The target was flavin mononucleotide-binding protein.

Target sequence: MTDLTTSAIERVLRNNYLGHLAYLWQGKPYLIPITYYFDPADNTIVSYTSDGHKINAMRNNNSVTVQVEEIQSMFNWESAMVHGTFEELEGNIAKQKLHLFTEGVKSIIRRKERREVEFINEFSSKLYERGNPIVYQVKILEISGKRRET

Starting minibinder sequence: DEALERLSPEERARLRAYIEELLRALDEGDREGVRELYFERMPPFLSAALRADIWSALIGYLAFGDEEARQAAKASMEELEARLEAVERRRQ

The predicted pose of the binder on its target:
């Protein structure tokens, strides 16, 4: 098991759109799945949520982690981890980032389409909420990664 | 458009009806109706590619609710409708 280079970490982030977000609330860590898009121009991870509890938690403590993985088997995988700060977006910037997010995710899905059908369906079902989506980003402070190949 | 072509004639008819309901809600500025159609009434047989198309068409309006977002959502759904109509013509 070895460390990923910076370029390899960024490749894992660019090639995927599903990961996990860790945030803190009242001293407890929470870990949830997210759909995301890595914006290399701004060094940010863009996402949205309709979950008021998650948003309030991240407003209270903006320290977050995003983890993304590619697993072929227990002997062949790569994992990227991002430490950063939550930032809620509004107005024209939020619209621009949401557009970038949707177009970026669609592009990735198109490259992988024959293998990702069931995962998108499950994700949509698990995000059943009645609130309006709120666009946010994670400003990346640190990245790290691990791989196993054998 | 392989995703639309893989649907049965019955599935395409159901998707067409769904798109028409969305366009009516968009024309009326009924954001809550669009939310209900997206979250509760999306046809369960849609592929990931088709769900992504609908998602990307509607999420801006759901997030922002203004006229610009409504018009963008309407344009995107009209484009999907046109793609569906093209497939239906080839299958006649």
């Amino acid at each position: 098991m070895t460390d990923l280079t910076t370029s390899a970490i960024e490749r894992v982030l660019r090639n995927n759109y599903l990961g996990h977000l860790a945030y803190l609330w009242q001293g407890k860590p929470y870990l949830i799945p997210i759909t995301y898009y890595f914006d290399p121009a701004d060094n940010t991870i863009v996402s949205y949520t309709s979950d008021g509890h998650k948003i309030n938690a991240m407003r209270n403590n903006n320290s977050v982690t995003v983890q993304v993985e590619e697993i072929q088997s227990m002997f062949n995988w790569e994992s990227a981890m991002v430490h950063g700060t939550f930032e809620e977006l509004e107005g024209n910037i939020a619209k621009q980032k949401l557009h970038l997010f949707t177009e970026g995710v669609k592009s990735i899905i198109r490259r992988k389409e024959r293998r990702e059908v069931e995962f998108i369906n499950e994700f949509s079902s698990k995000l059943y909420e009645r609130g309006n989506p709120i666009v946010y980003q994670v400003k990346i402070l640190e990245i790290s990664g691990k791989r196993r190949e054998t | 458009d392989e995703a639309l072509e893989r649907l049965s004639p019955e599935e395409r008819a159901r998707l067409r009806a769904y798109i028409e309901e969305l366009l009516r809600a968009l024309d009326e500025g009924d954001r809550e109706g669009v939310r209900e159609l997206y979250f509760e009434r999306m046809p369960p047989f849609l592929s990931a590619a088709l769900r992504a198309d609908i998602w990307s068409a509607l999420i801006g309006y759901l997030a922002f609710g203004d006229e610009e977002a409504r018009q963008a959502a309407k344009a995107s759904m009209e484009e999907l409708e046109a793609r569906l109509e093209a497939v239906e013509r080839r299958r006649q």

Every structure, gain, loss and neutral result described here was estimated by computation, not measured.

The first candidate put serine in place of the binder's Glu40, which formed a salt bridge with target Arg130, and arginine in place of Phe64, which rested against target Ala94, Lys95 and Leu98. It ranked far worse, with no reliable binding geometry. Losing the charge pair or bringing arginine near Lys95 could each have been responsible.

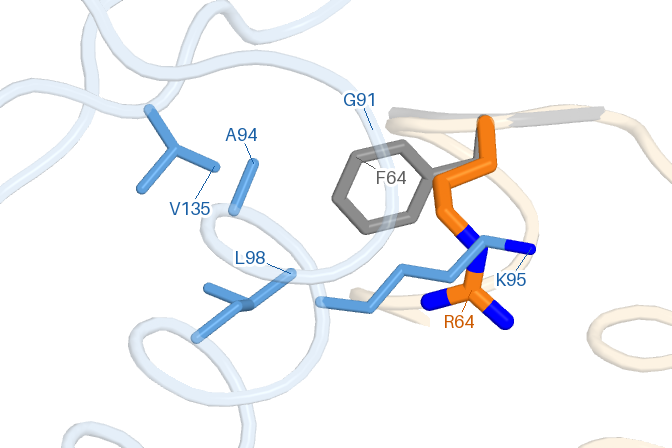
Arginine in place of Phe64, overlaid on the earlier pose near Ala94, Lys95 and Leu98, with the old side chain gray, the new one orange and target residues blue. The close-ups each come from a single predicted structure, whose polar contacts are dashed; the text follows the consensus of the predictions, so the two can differ.

Next came isoleucine in place of Trp55, whose ring hydrogen-bonded to target Tyr48 and lay against Tyr48, Phe101, Thr102 and Val105. Predicted affinity decreased sharply. The binder shifted, and isoleucine met target Phe119 instead. A small aliphatic group probably could not fill the indole's site, and it offered no hydrogen bond.

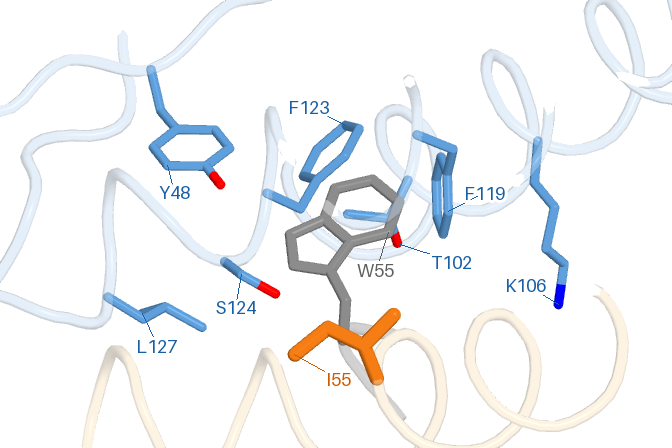
Isoleucine in place of Trp55, with target Tyr48, Thr102 and Phe119.

Histidine was then tried in place of Phe39, which leaned on target Tyr128. This candidate ranked better and became the current lead. Histidine kept that contact and also reached target Glu129 and Arg130, suggesting that a polar ring suited this charged loop.

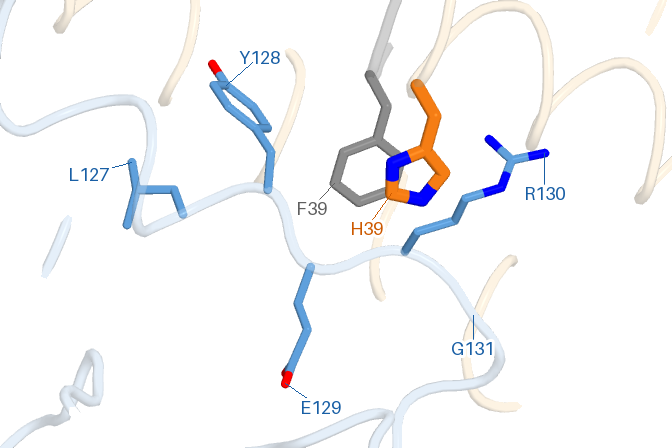
Histidine in place of Phe39, with target Tyr128, Glu129 and Arg130.

Glutamine in place of Asp53 was combined with valine in place of Asp66. The aspartates had formed salt bridges with target Arg110 and Lys95, respectively. The result was a much poorer predicted binder that could not be placed with confidence. Lost charge pairing was the likely cause, although neither mutation was tested alone.

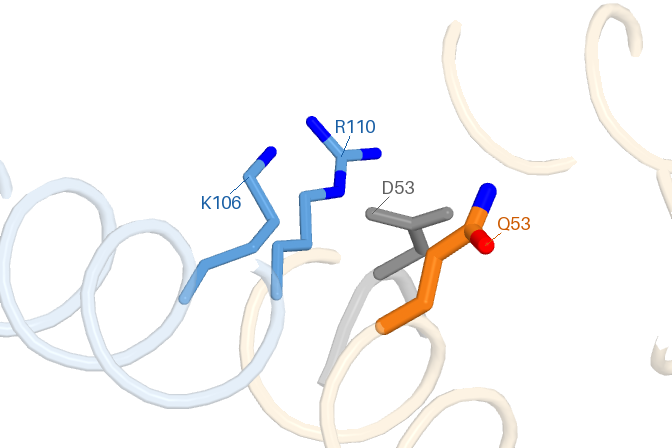
Glutamine in place of Asp53, with target Lys106 and Arg110.

Another candidate carried glutamate in place of Ala48, which touched target Ile120, and tyrosine in place of Trp55, which in the current lead also reached target Leu127. The pair was computed to be strongly unfavorable. Glutamate lay against target Phe123. Tyrosine kept the hydrogen bond and packing with target Tyr48 and its contact with Phe101, but lost Thr102, Val105 and Leu127. The smaller ring may have underfilled the site, or the glutamate may have fitted poorly.

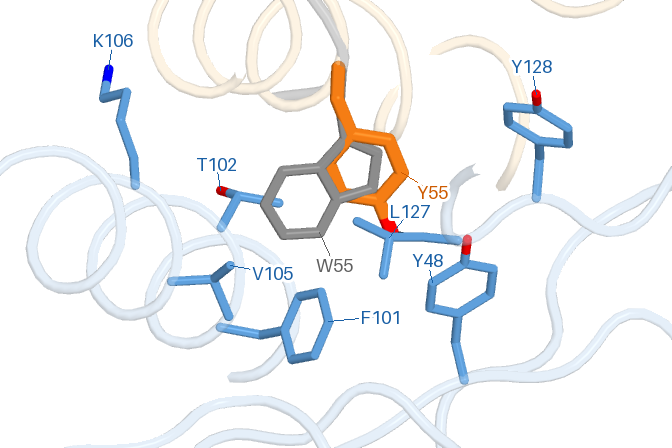
Tyrosine in place of Trp55, with target Tyr48, Phe101, Thr102, Val105 and Leu127.

Histidine in place of Arg6 altered a residue in the binder's first helix that paired with target Glu113. Predicted affinity was essentially unchanged, and the mutation was not kept. Histidine made no persistent contact, so that salt bridge apparently contributed little.

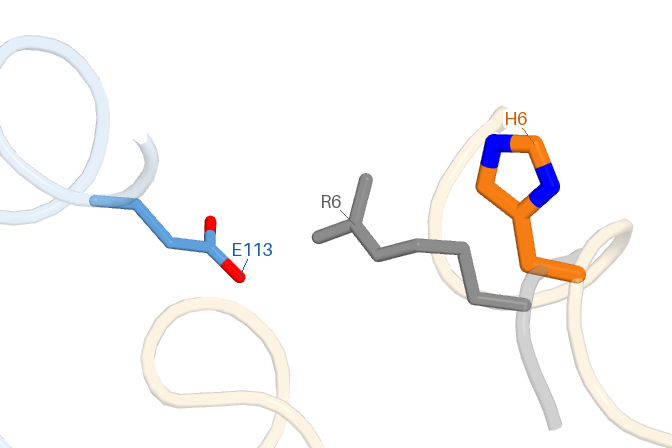
Histidine in place of Arg6, with target Glu113.

Leucine in place of Ala48, beside target Ile120, came with glutamine in place of Ser56, which touched target Thr102 and hydrogen-bonded to Lys106. This candidate ranked far below the current lead. Yet leucine added contacts with target Ile109 and Val117, and glutamine hydrogen-bonded to Thr102, Glu103 and Lys106. These contacts did not explain the loss, though either larger side chain may have crowded the interface.

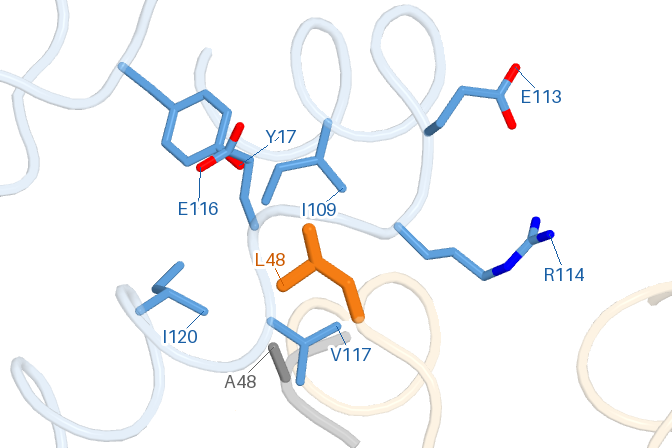
Leucine in place of Ala48, with target Ile109, Val117 and Ile120.

Phenylalanine in place of Ala48 changed that neighbor of target Ile120 on its own. Predicted affinity decreased steeply, and no trustworthy pose emerged. Every larger residue tried here had accompanied a large loss, consistent with limited room.

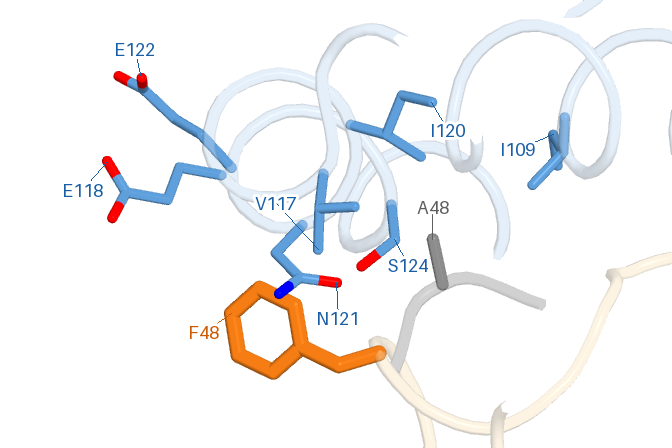
Phenylalanine in place of Ala48, overlaid on the earlier pose near target Ile109, Val117 and Ile120.

The next candidate had phenylalanine in place of Tyr38, which contacted target Tyr128 and hydrogen-bonded to the Leu127 backbone, and isoleucine in place of Leu62, which sat against target Pro133. It was a better predicted binder, and both mutations entered the current lead. Phenylalanine only grazed Leu127, and isoleucine stayed on Pro133, while the binder's Ile59 lost touch with that proline. The contacts gave no clear reason for the gain.

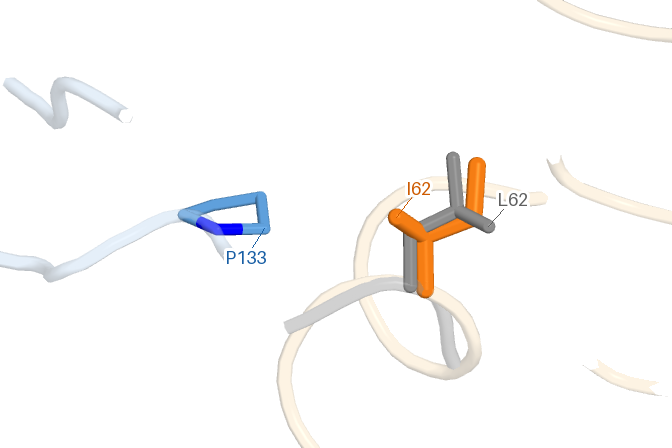
Isoleucine in place of Leu62, with target Pro133.

Glutamine in place of Arg51, which just brushed target Asn121, was paired with valine in place of Trp55, still seated among target Tyr48, Phe101, Thr102 and Val105 and now touching Phe123. The combination was computed to be highly unfavorable. Glutamine skimmed target Ser124, and valine met only Tyr128. Given the earlier isoleucine result, losing the indole was the likelier cause.

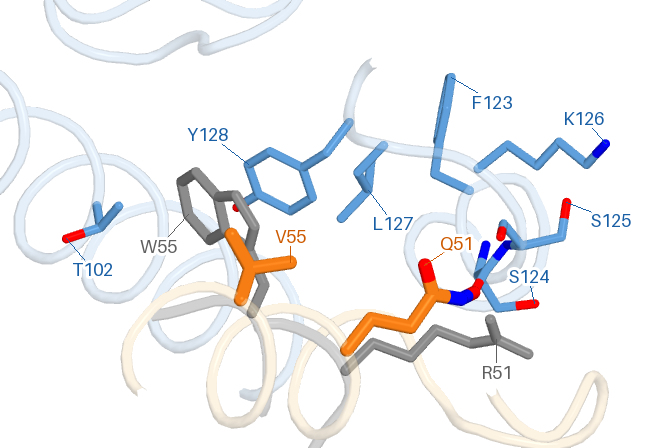
Valine in place of Trp55 and glutamine in place of Arg51, with target Thr102, Phe123, Ser124 and Tyr128.

Isoleucine then went in place of Phe64, which covered target Ala94, Lys95 and Leu98, and phenylalanine in place of Glu68, a salt-bridge partner of Lys95. The candidate ranked much worse. Isoleucine retained only Lys95, phenylalanine found no lasting partner, and the binder's Ile59 lost target Leu98. Thinner hydrophobic packing and the missing charge pair plausibly outweighed contacts gained elsewhere.

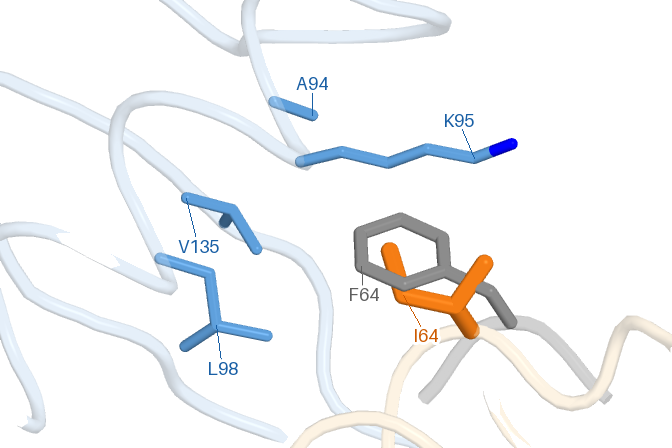
Isoleucine in place of Phe64, with target Ala94, Lys95 and Leu98.

Isoleucine in place of Met42 changed a binder loop residue that had no consistent target contact. Predicted affinity decreased greatly. Isoleucine made none either, so contacts offered no explanation; its branched side chain may have disturbed the loop.

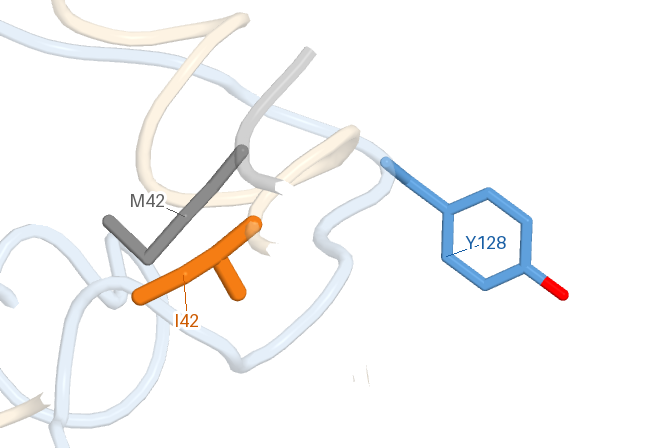
Isoleucine in place of Met42, with target Tyr128.

Serine was tried in place of Ala52, which lay against target Lys106. This was a far poorer predicted binder, with an uncertain position on the target. A hydroxyl may have been costly to bury there, and serine also favors helices less than alanine does.

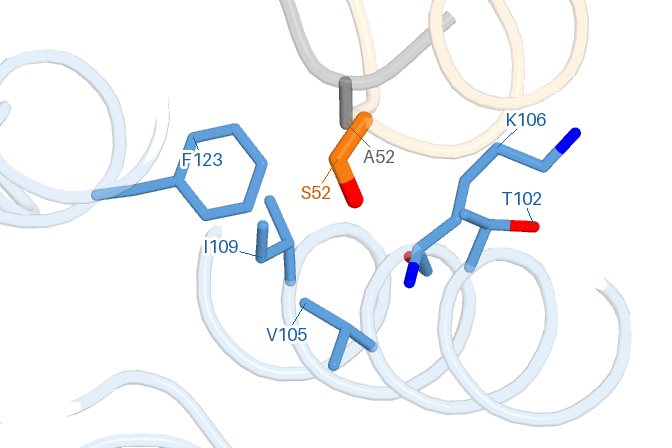
Serine in place of Ala52, overlaid on the earlier pose near target Val105, Lys106 and Ile109.

Alanine in place of Ser56, which hydrogen-bonded to target Lys106, came with methionine in place of Ala69, which had no regular partner. Predicted affinity increased, making this the current lead. Alanine nestled against target Thr102 and Lys106, and methionine lay along Lys95. The binder's Arg35 also gained a hydrogen bond to the target Gly131 backbone, and Ala49 a backbone hydrogen bond to target Glu113. Either mutation could have helped through added nonpolar contact.

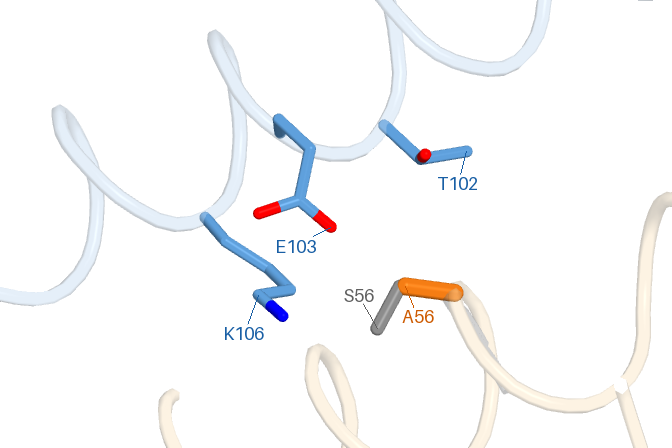
Alanine in place of Ser56, with target Thr102 and Lys106.

Glutamate in place of Ala49, which touched target Arg110 and bonded through its backbone to Glu113, was joined by leucine in place of Ile59, which rested on target Tyr48 and Leu98. The pair was computed to be unfavorable. Glutamate gained a salt bridge with Arg110 but sat near the like-charged Glu113, leucine added target Thr102, and the binder's His39 lost its hydrogen bond to the target Tyr128 backbone. Repulsion and that lost bond may have outweighed the additions.

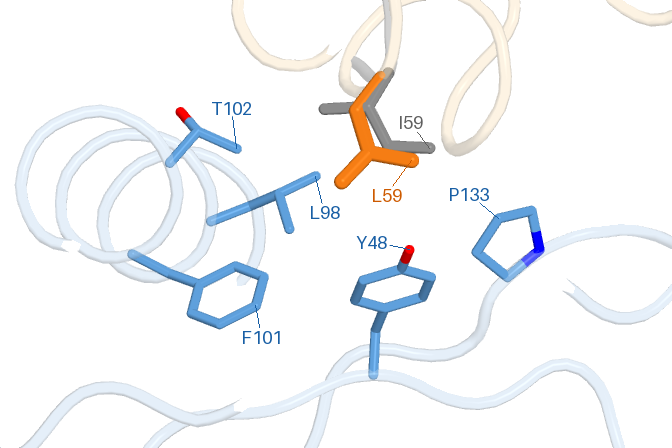
Leucine in place of Ile59, with target Tyr48, Leu98 and Thr102.

The best design overall therefore carried Phe38, His39, Ala56, Ile62 and Met69. It ranked far better than the start, and its interface was predicted with confidence.

Final sequence: DEALERLSPEERARLRAYIEELLRALDEGDREGVRELFHERMPPFLSAALRADIWAALIGYIAFGDEEMRQAAKASMEELEARLEAVERRRQ

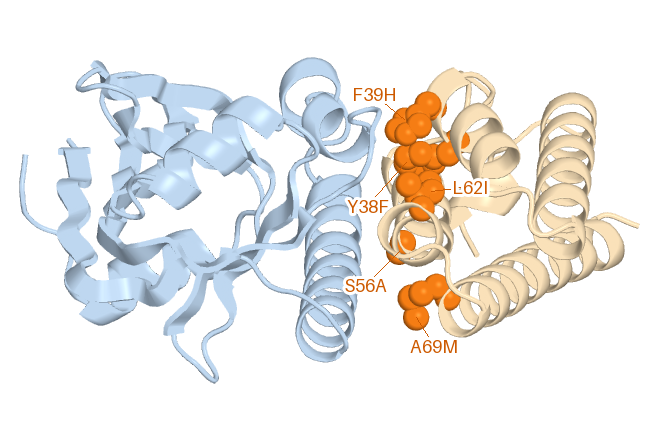
The final complex, with the target pale blue, the binder pale orange and side chains differing from the start as orange spheres.

The predictions favored a hydrophobic center, with the binder's Trp55 against target Tyr48, Phe101, Thr102 and Val105, Ile59 and Phe64 on target Leu98, and Ile62 and Ala63 on target Pro133. Around it they favored acidic binder residues facing basic target residues: Glu40 with Arg130, Asp53 with Arg110, and Asp66 and Glu68 with Lys95, which the binder's Met69 also covered. The target's Tyr128 loop suited the binder's polar His39 ring, flanked by Phe38 and Met42, and alanine suited binder positions 48, 52 and 56.

They argued against shrinking Trp55, enlarging Ala48, and putting serine at 52 or isoleucine at 42. Less certainly, since these mutations came in pairs, they disfavored replacing Phe64, removing the interface acids, or adding negative charge beside target Glu113.